Tuning an antibody against a Roadblock/LC7 family protein

The target is a Roadblock/LC7 family protein from Nitrososphaeria: MNDNFYQQRLDEIFQENDIRFAGFIDSKGSLIRGKFREDIVPFETNDEQQKIFRELAYRVATRKNFDYSMGPVKYSASRREKLVMMSFPLKKNILLITTEPNVNIDRLAYKILQILEK

The starting antibody Fv has heavy (H:) and light (L:) chains, each numbered sequentially, while target residues carry no prefix: VH: QVQLQESGPGLVKPSETLSLTCTVSGGSIGIGMLSWIRQPPGKGLEWIGYILFGEIIHYNPSLRSRVTISVDTSKNQFSLKLSSVTAADTAVYYCARIVFFDEETGGLNDIWGQGTMVTVSS VL: DIQMTQSPSSLSASVGDRVTITCQASQDVTDRLNWYQQKPGKAPKLLIYDADDLYTGVPSRFSGSGSGTDFTFTISSLQPEDIATYYCQQAYKPPRTFGLGTKVDIK

In silico complex, binder last:
Amino acid sequence: MNDNFYQQRLDEIFQENDIRFAGFIDSKGSLIRGKFREDIVPFETNDEQQKIFRELAYRVATRKNFDYSMGPVKYSASRREKLVMMSFPLKKNILLITTEPNVNIDRLAYKILQILEK
Amino acid sequence: QVQLQESGPGLVKPSETLSLTCTVSGGSIGIGMLSWIRQPPGKGLEWIGYILFGEIIHYNPSLRSRVTISVDTSKNQFSLKLSSVTAADTAVYYCARIVFFDEETGGLNDIWGQGTMVTVSS
Amino acid sequence: DIQMTQSPSSLSASVGDRVTITCQASQDVTDRLNWYQQKPGKAPKLLIYDADDLYTGVPSRFSGSGSGTDFTFTISSLQPEDIATYYCQQAYKPPRTFGLGTKVDIK
């Protein structure tokens, strides 16, 4: 993967109006490339964001142990009162998206999966 | 640094139970995959079984009827019992711990003990 | 169980040579294929995980490639300290099975 791959996907993802944050995270929990939409004030601090990324990397890595029986994870979502968090495991990294709370999760997830397959 | 050390009798009589303990130092055992692997003299590696996240157990089907793996989190130890041993169970026995995400290294951590020779002989 | 067919069973090469070992799984294991090095009297050490990821602290002359059923392990320039037996292991489906090993010697 190169920077052009990540930037093209992020540009397409941010065409969805409800996106708050989108970013690619490596298997170590480090941000490769990502941002908040310009007008967003994050709920989390920088330290909290790093913990979220590391915990996400942990969950993705550990869940691979069940791929043999259930197949690979396509996406995961948490609907919180103030936002939706969605994660998309890739071959070697992870796409994390946060959105406004009232999105249709499955419809958005399928759009995102099509963007990632390009 | 995380270290693993096997302990237990090096000689076991046929038909008895082989019992080994792996002591983990420098890290917790409850967050990953705890495995036993053996290697008969001059031969390849054979996976015996593992316990995942302290609860989910998988055994090699060829050994399933004779093997038990258990964890004692208070002692930071996990154990192997193999019943009804024969000469075919003579091998070096290794314990191993895999952490799928280690916060210090930021990735996979795969640590083995040094191995202990167990001979099954009368 | 997933059988792992490893080739060759042994090889001899000179220092500086490129060494290639192959491993074939009896069914699709995705990229969940590991490579271990074992020196006489020592525990195996992980070199490559998930087909092509270099384990921490492992020299860059070691590499891996492949997915599905066909995998390759390469030492780009063989060094004297690389005398060992090398094993592939699938990590996709229990039981985690090993190849029979490849013994690498120096001429």

Every structure and outcome here is a computed prediction, and none is a laboratory measurement.

Problem. A candidate combines H:G106L and L:R32Y. The glycine, in CDR-H3, only grazes K28, and the arginine, in CDR-L1, rests against K64. Would these replacements hurt the binder's grip on the target?

Solution. No, they are predicted to improve it, and this becomes the current lead. H:L106 lies against K28 and R54, while L:Y32 keeps the K64 contact and hydrogen bonds to D67. Leucine probably covers the greasy stems of the basic side chains, and tyrosine removes a positive charge beside K64. This comparison cannot divide the credit.

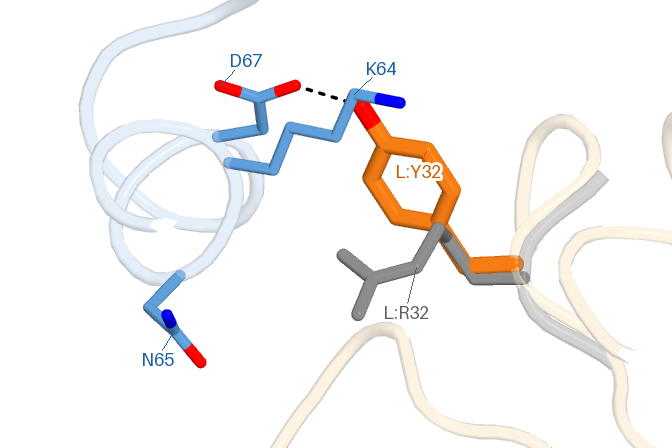
L:R32Y near target K64, N65 and D67, with the old side chain gray, the new one orange and target residues blue. Dashes in these pictures mark polar contacts in a single prediction; the text counts only contacts that most of the models share.

Problem. L:Y55H replaces a CDR-L2 tyrosine that has no lasting contact with the target. Does it make this a weaker binder?

Solution. Not weaker; stronger, in the prediction, so it joins the current lead. The histidine makes no lasting contact either. Elsewhere, H:F100 loses touch with A61, and H:E103 loses a salt bridge to K51. These contacts do not explain the gain.

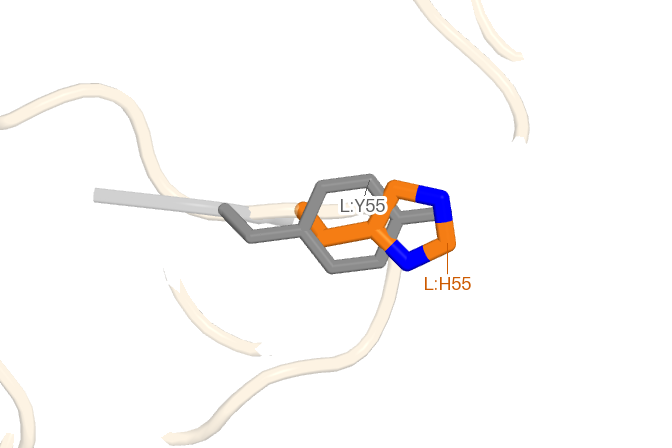
L:Y55H, with no target residue close enough to draw.

Problem. L:Y32F removes the hydroxyl from the ring that meets K64 and hydrogen bonds to D67. Alongside it, L:P94S replaces a CDR-L3 proline resting on Y68. Does the pair reduce affinity?

Solution. Yes, predicted affinity falls sharply, and the pair is dropped. The complex can no longer be modelled with confidence. Phenylalanine cannot make the hydrogen bond, and serine may loosen the loop beside Y68, but either or both could be responsible.

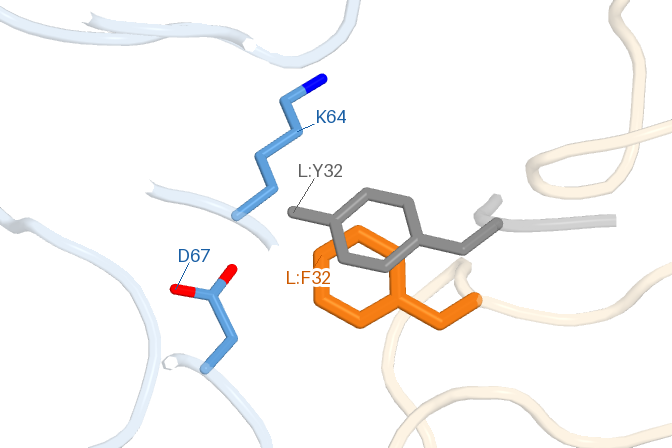
L:Y32F beside target K64 and D67.

Problem. H:I31L alters a CDR-H1 isoleucine that just brushes Y58. Could it boost binding?

Solution. No, predicted binding stays about level, and the current lead stands. The leucine has no persistent target contact, which suggests that the brush with Y58 contributes little.

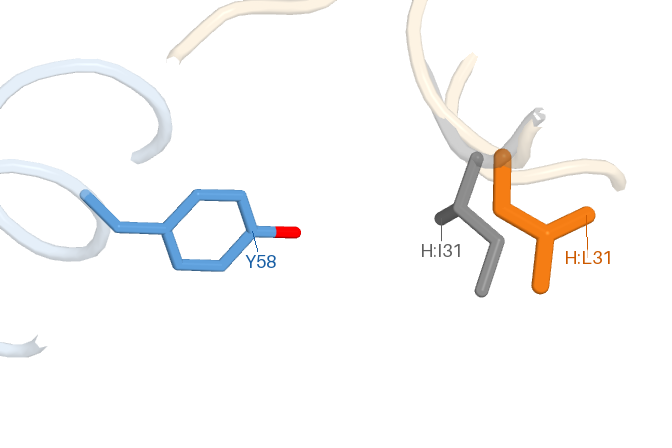
H:I31L near target Y58.

Problem. H:F100M replaces a CDR-H3 ring lying against T62 and N65. True or false: this candidate and the current lead bind about equally?

Solution. True, as modelled, so the current lead is retained. Methionine contacts A61 and T62, while neighbouring H:F101 loses its contact with R54. This patch of helix seems to accept a flexible hydrophobic chain about as readily as a ring.

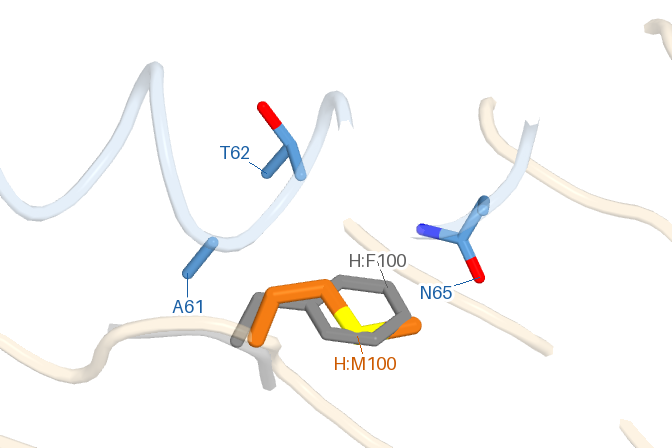
H:F100M with target A61, T62 and N65.

Problem. In the current lead, H:L106 leans on R54 and has a backbone hydrogen bond with K28. Would H:L106G bind more weakly or more strongly?

Solution. More weakly, by the prediction, so leucine stays. Glycine merely skims S27 and K28. It has no side chain to cover R54, and its flexibility may make the hydrogen bond harder to hold. This reversal shows that leucine helps in its own right.

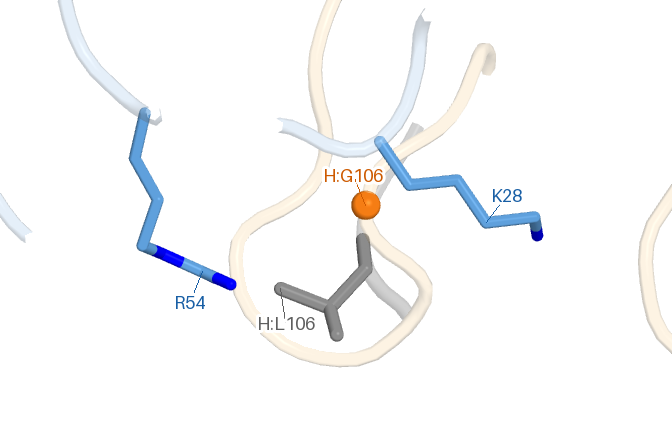
H:L106G near target K28 and R54.

Problem. H:L52Q changes a CDR-H2 leucine that contacts N65, and L:K93I changes a CDR-L3 lysine lying along Y68. Would they hurt the binder's grip?

Solution. Yes, the predicted grip is far weaker, and neither is kept. No reliable binding arrangement emerges, leaving no new contacts to read. Glutamine may be too polar for the leucine's place, or branched isoleucine may fit poorly against Y68; the pairing hides which matters.

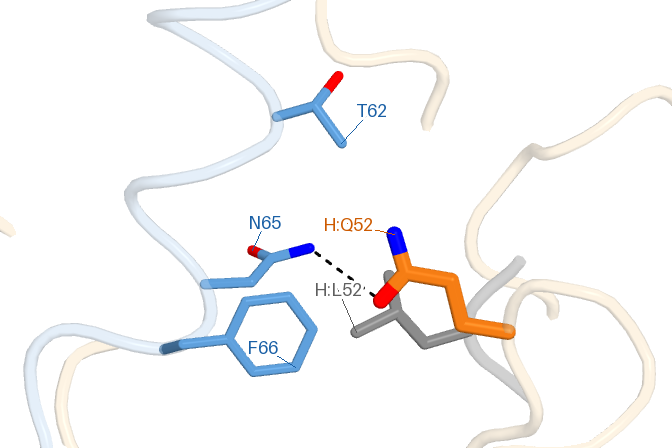
H:L52Q with target T62, N65 and F66.

Problem. A candidate pairs H:L106G with L:D31F. The leucine engages K28 and R54, while the CDR-L1 aspartate touches K91 and forms a salt bridge with K92. Is the result a weaker binder?

Solution. Yes, a weaker one is predicted, and it is set aside. Glycine hardly reaches K28. Phenylalanine lies against K91 and K92 but cannot pair with their charges. Since H:L106G is unfavorable alone, we can say only that L:D31F does not rescue it.

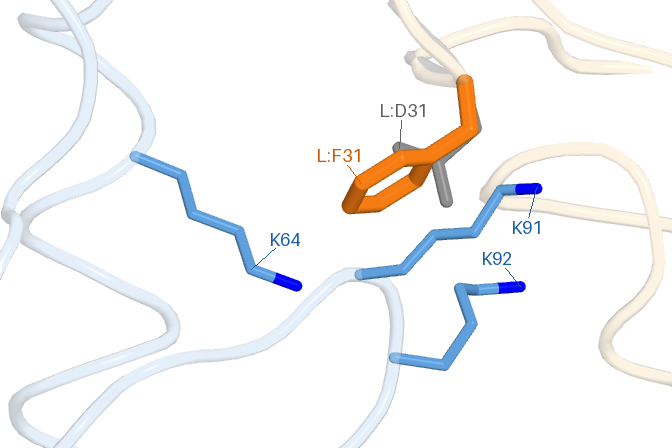
L:D31F with target K64, K91 and K92.

Problem. L:Y32W enlarges the ring that contacts K64 and hydrogen bonds to D67, while L:D53Y replaces a CDR-L2 aspartate salt-bridged to K92. Do they reduce affinity?

Solution. Yes, computed affinity drops steeply, so the current lead stays. The placement on the target becomes too uncertain to interpret. Crowding near D67 and lost charge pairing at K92 are both plausible causes, and this candidate cannot separate them.

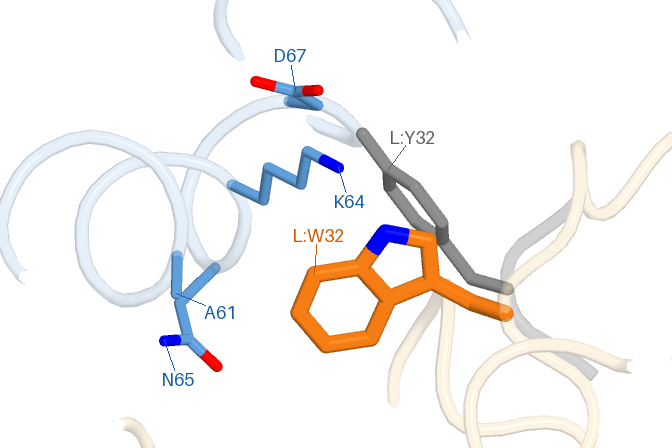
L:Y32W among target A61, K64, N65 and D67.

Problem. H:L106P puts proline in place of the leucine that covers R54 and has a backbone hydrogen bond with K28. Could it boost binding?

Solution. No, predicted binding is greatly reduced, and leucine remains. Proline only grazes K28 and R54. H:F101 loses K28, and H:F100 trades N65 for A61. Proline lacks a backbone NH and restricts the chain's shape, so it probably distorts CDR-H3, which could explain why it fares worse than glycine.

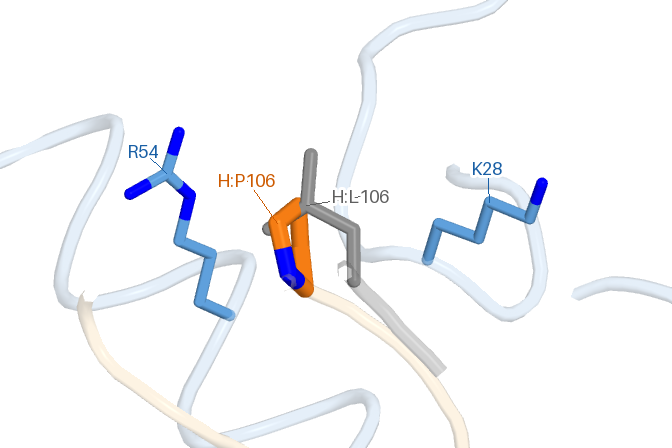
H:L106P near target K28 and R54.

Problem. H:I29L changes a CDR-H1 isoleucine with no regular target contact. True or false: the candidate and the current lead bind about equally?

Solution. True, the predictions are about equal, and the replacement is not adopted. Leucine also stays clear of the target, so this conservative swap probably leaves the interface undisturbed.

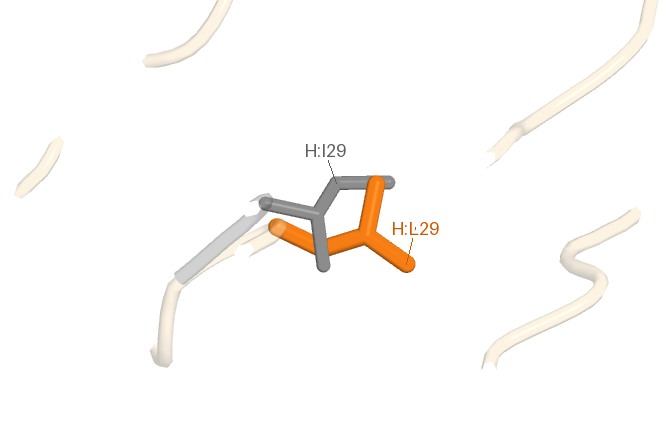
H:I29L, with no target residue within drawing range.

Problem. Now L:Y32W comes alone, replacing the tyrosine that sits against K64 and hydrogen bonds to D67. Would binding be weaker or stronger?

Solution. Much weaker, the prediction says, so tyrosine stays. Tryptophan still touches K64 and D67, but the hydrogen bond is gone. L:D50 also loses its salt bridge to K64 and L:Y92 its contact with D67, although H:F100 gains A61. The larger ring probably displaces its neighbours. This replacement could by itself account for the earlier decline with L:D53Y.

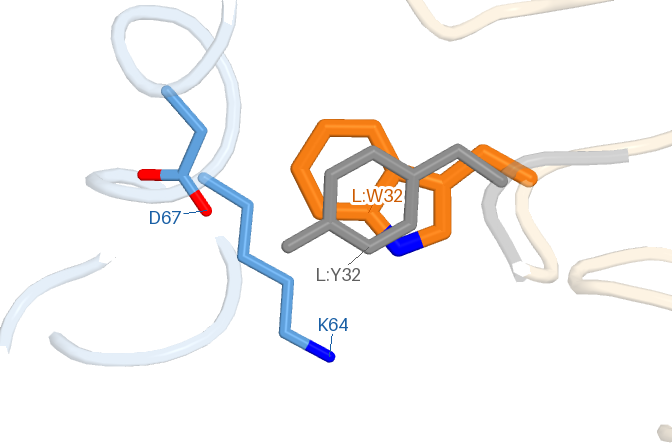
L:Y32W beside target K64 and D67.

Problem. H:F100M returns, accompanied by H:E103M. The phenylalanine contacts T62 and N65, and the glutamate, also in CDR-H3, forms a salt bridge with R54. Would these replacements hurt the binder's grip?

Solution. No, the modelled grip improves, and both enter the current lead. H:M100 meets A61 and T62, and H:M103 settles against R54 and Y58, while H:F101 loses R54. Because H:F100M alone made little difference, the gain points to H:E103M, at least in this combination. Covering the arginine's stem and the tyrosine's ring may be worth more than a salt bridge that competes with water.

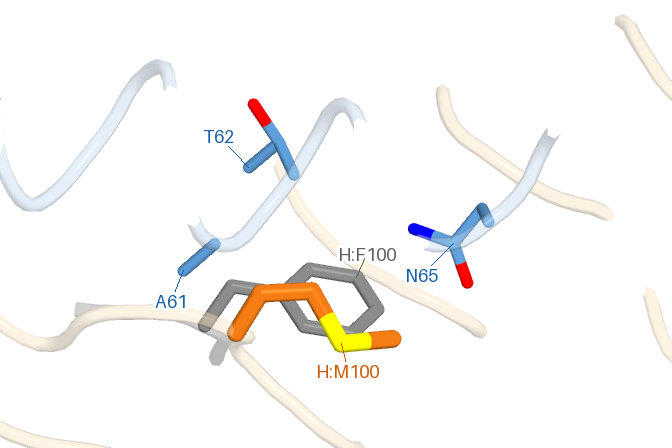
H:F100M with target A61, T62 and N65.

Problem. H:M103E and L:Y32R restore starting residues. The methionine lies against R54 and Y58, while the tyrosine contacts K64 and hydrogen bonds to D67. Does this make a weaker binder?

Solution. Yes, it is predicted to be weaker, and the current lead holds. The glutamate finds no stable partner. The arginine touches K64 and hydrogen bonds to its backbone, but misses D67. Losing the methionine's contacts could explain the decline, so the arginine's share is uncertain.

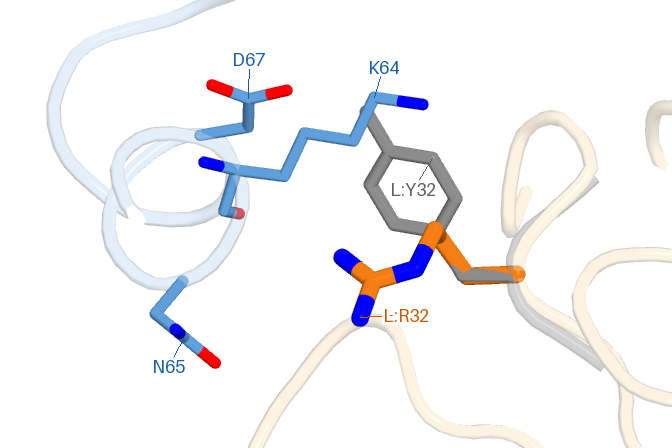
L:Y32R near target K64, N65 and D67.

Problem. H:I31L and H:M33I alter CDR-H1 residues that lightly touch Y58 and N65, respectively. Do they reduce affinity?

Solution. No, predicted affinity is about unchanged, and neither is carried forward. H:L31 has no lasting contact, and H:I33 still only brushes N65. L:R96 gains a hydrogen bond to N65 without evident benefit. These CDR-H1 positions appear peripheral.

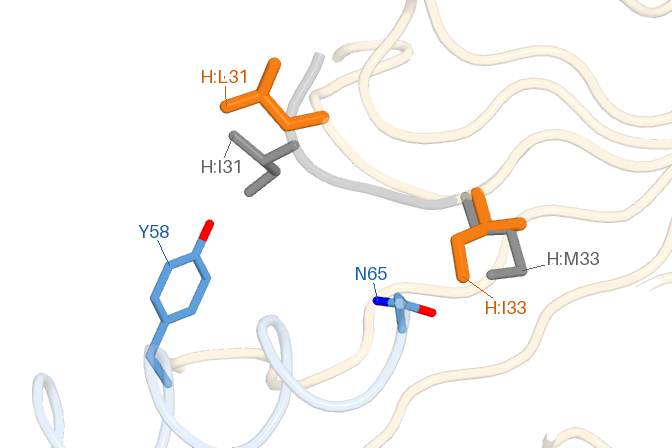
H:M33I and H:I31L near target Y58 and N65.

The best design overall carries H:F100M, H:E103M, H:G106L, L:R32Y and L:Y55H. It has a confidently modelled interface and is predicted to bind far better than the start.

Its sequence is: VH: QVQLQESGPGLVKPSETLSLTCTVSGGSIGIGMLSWIRQPPGKGLEWIGYILFGEIIHYNPSLRSRVTISVDTSKNQFSLKLSSVTAADTAVYYCARIVMFDMETLGLNDIWGQGTMVTVSS VL: DIQMTQSPSSLSASVGDRVTITCQASQDVTDYLNWYQQKPGKAPKLLIYDADDLHTGVPSRFSGSGSGTDFTFTISSLQPEDIATYYCQQAYKPPRTFGLGTKVDIK

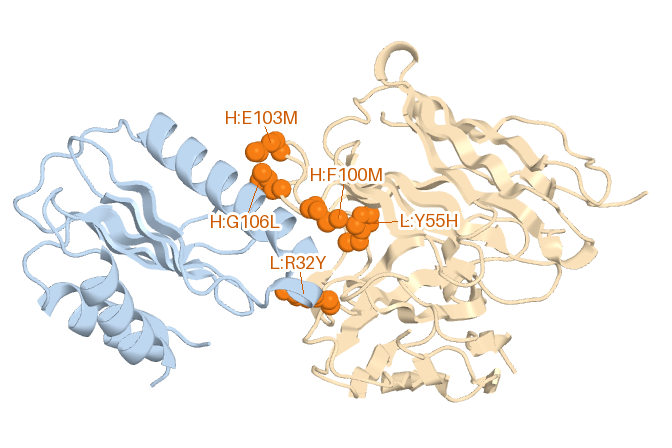
The whole final complex, with the target pale blue, the binder pale orange and side chains that differ from the start as orange spheres.

Against this target, the predictions favor hydrophobic CDR-H3 side chains along the helical surface from R54 to T62: leucine at H:106 against R54, methionine at H:103 against R54 and Y58, and methionine or phenylalanine at H:100. H:F101, never varied, covers K28, A57 and Y58. At L:32 they favor tyrosine, whose ring fits against K64 while it hydrogen bonds to D67. They also favor histidine at L:55, for reasons the contacts do not reveal.

Other features persist in the best model without having been tested singly. Hydrophobic H:L52, H:F53 and H:I56 gather around F66, while H:H58, L:Y92, L:K93 and L:P94 surround Y68. Acidic L:D31, L:D52 and L:D53 pair with K92, and L:D50 pairs with K64.

The predictions argue against glycine and especially proline at H:106, and against tryptophan at L:32. They also disfavor the pairs L:Y32F with L:P94S and H:L52Q with L:K93I, though the individual roles are unresolved. Conservative swaps at H:29, H:31 and H:33 offer little expected gain.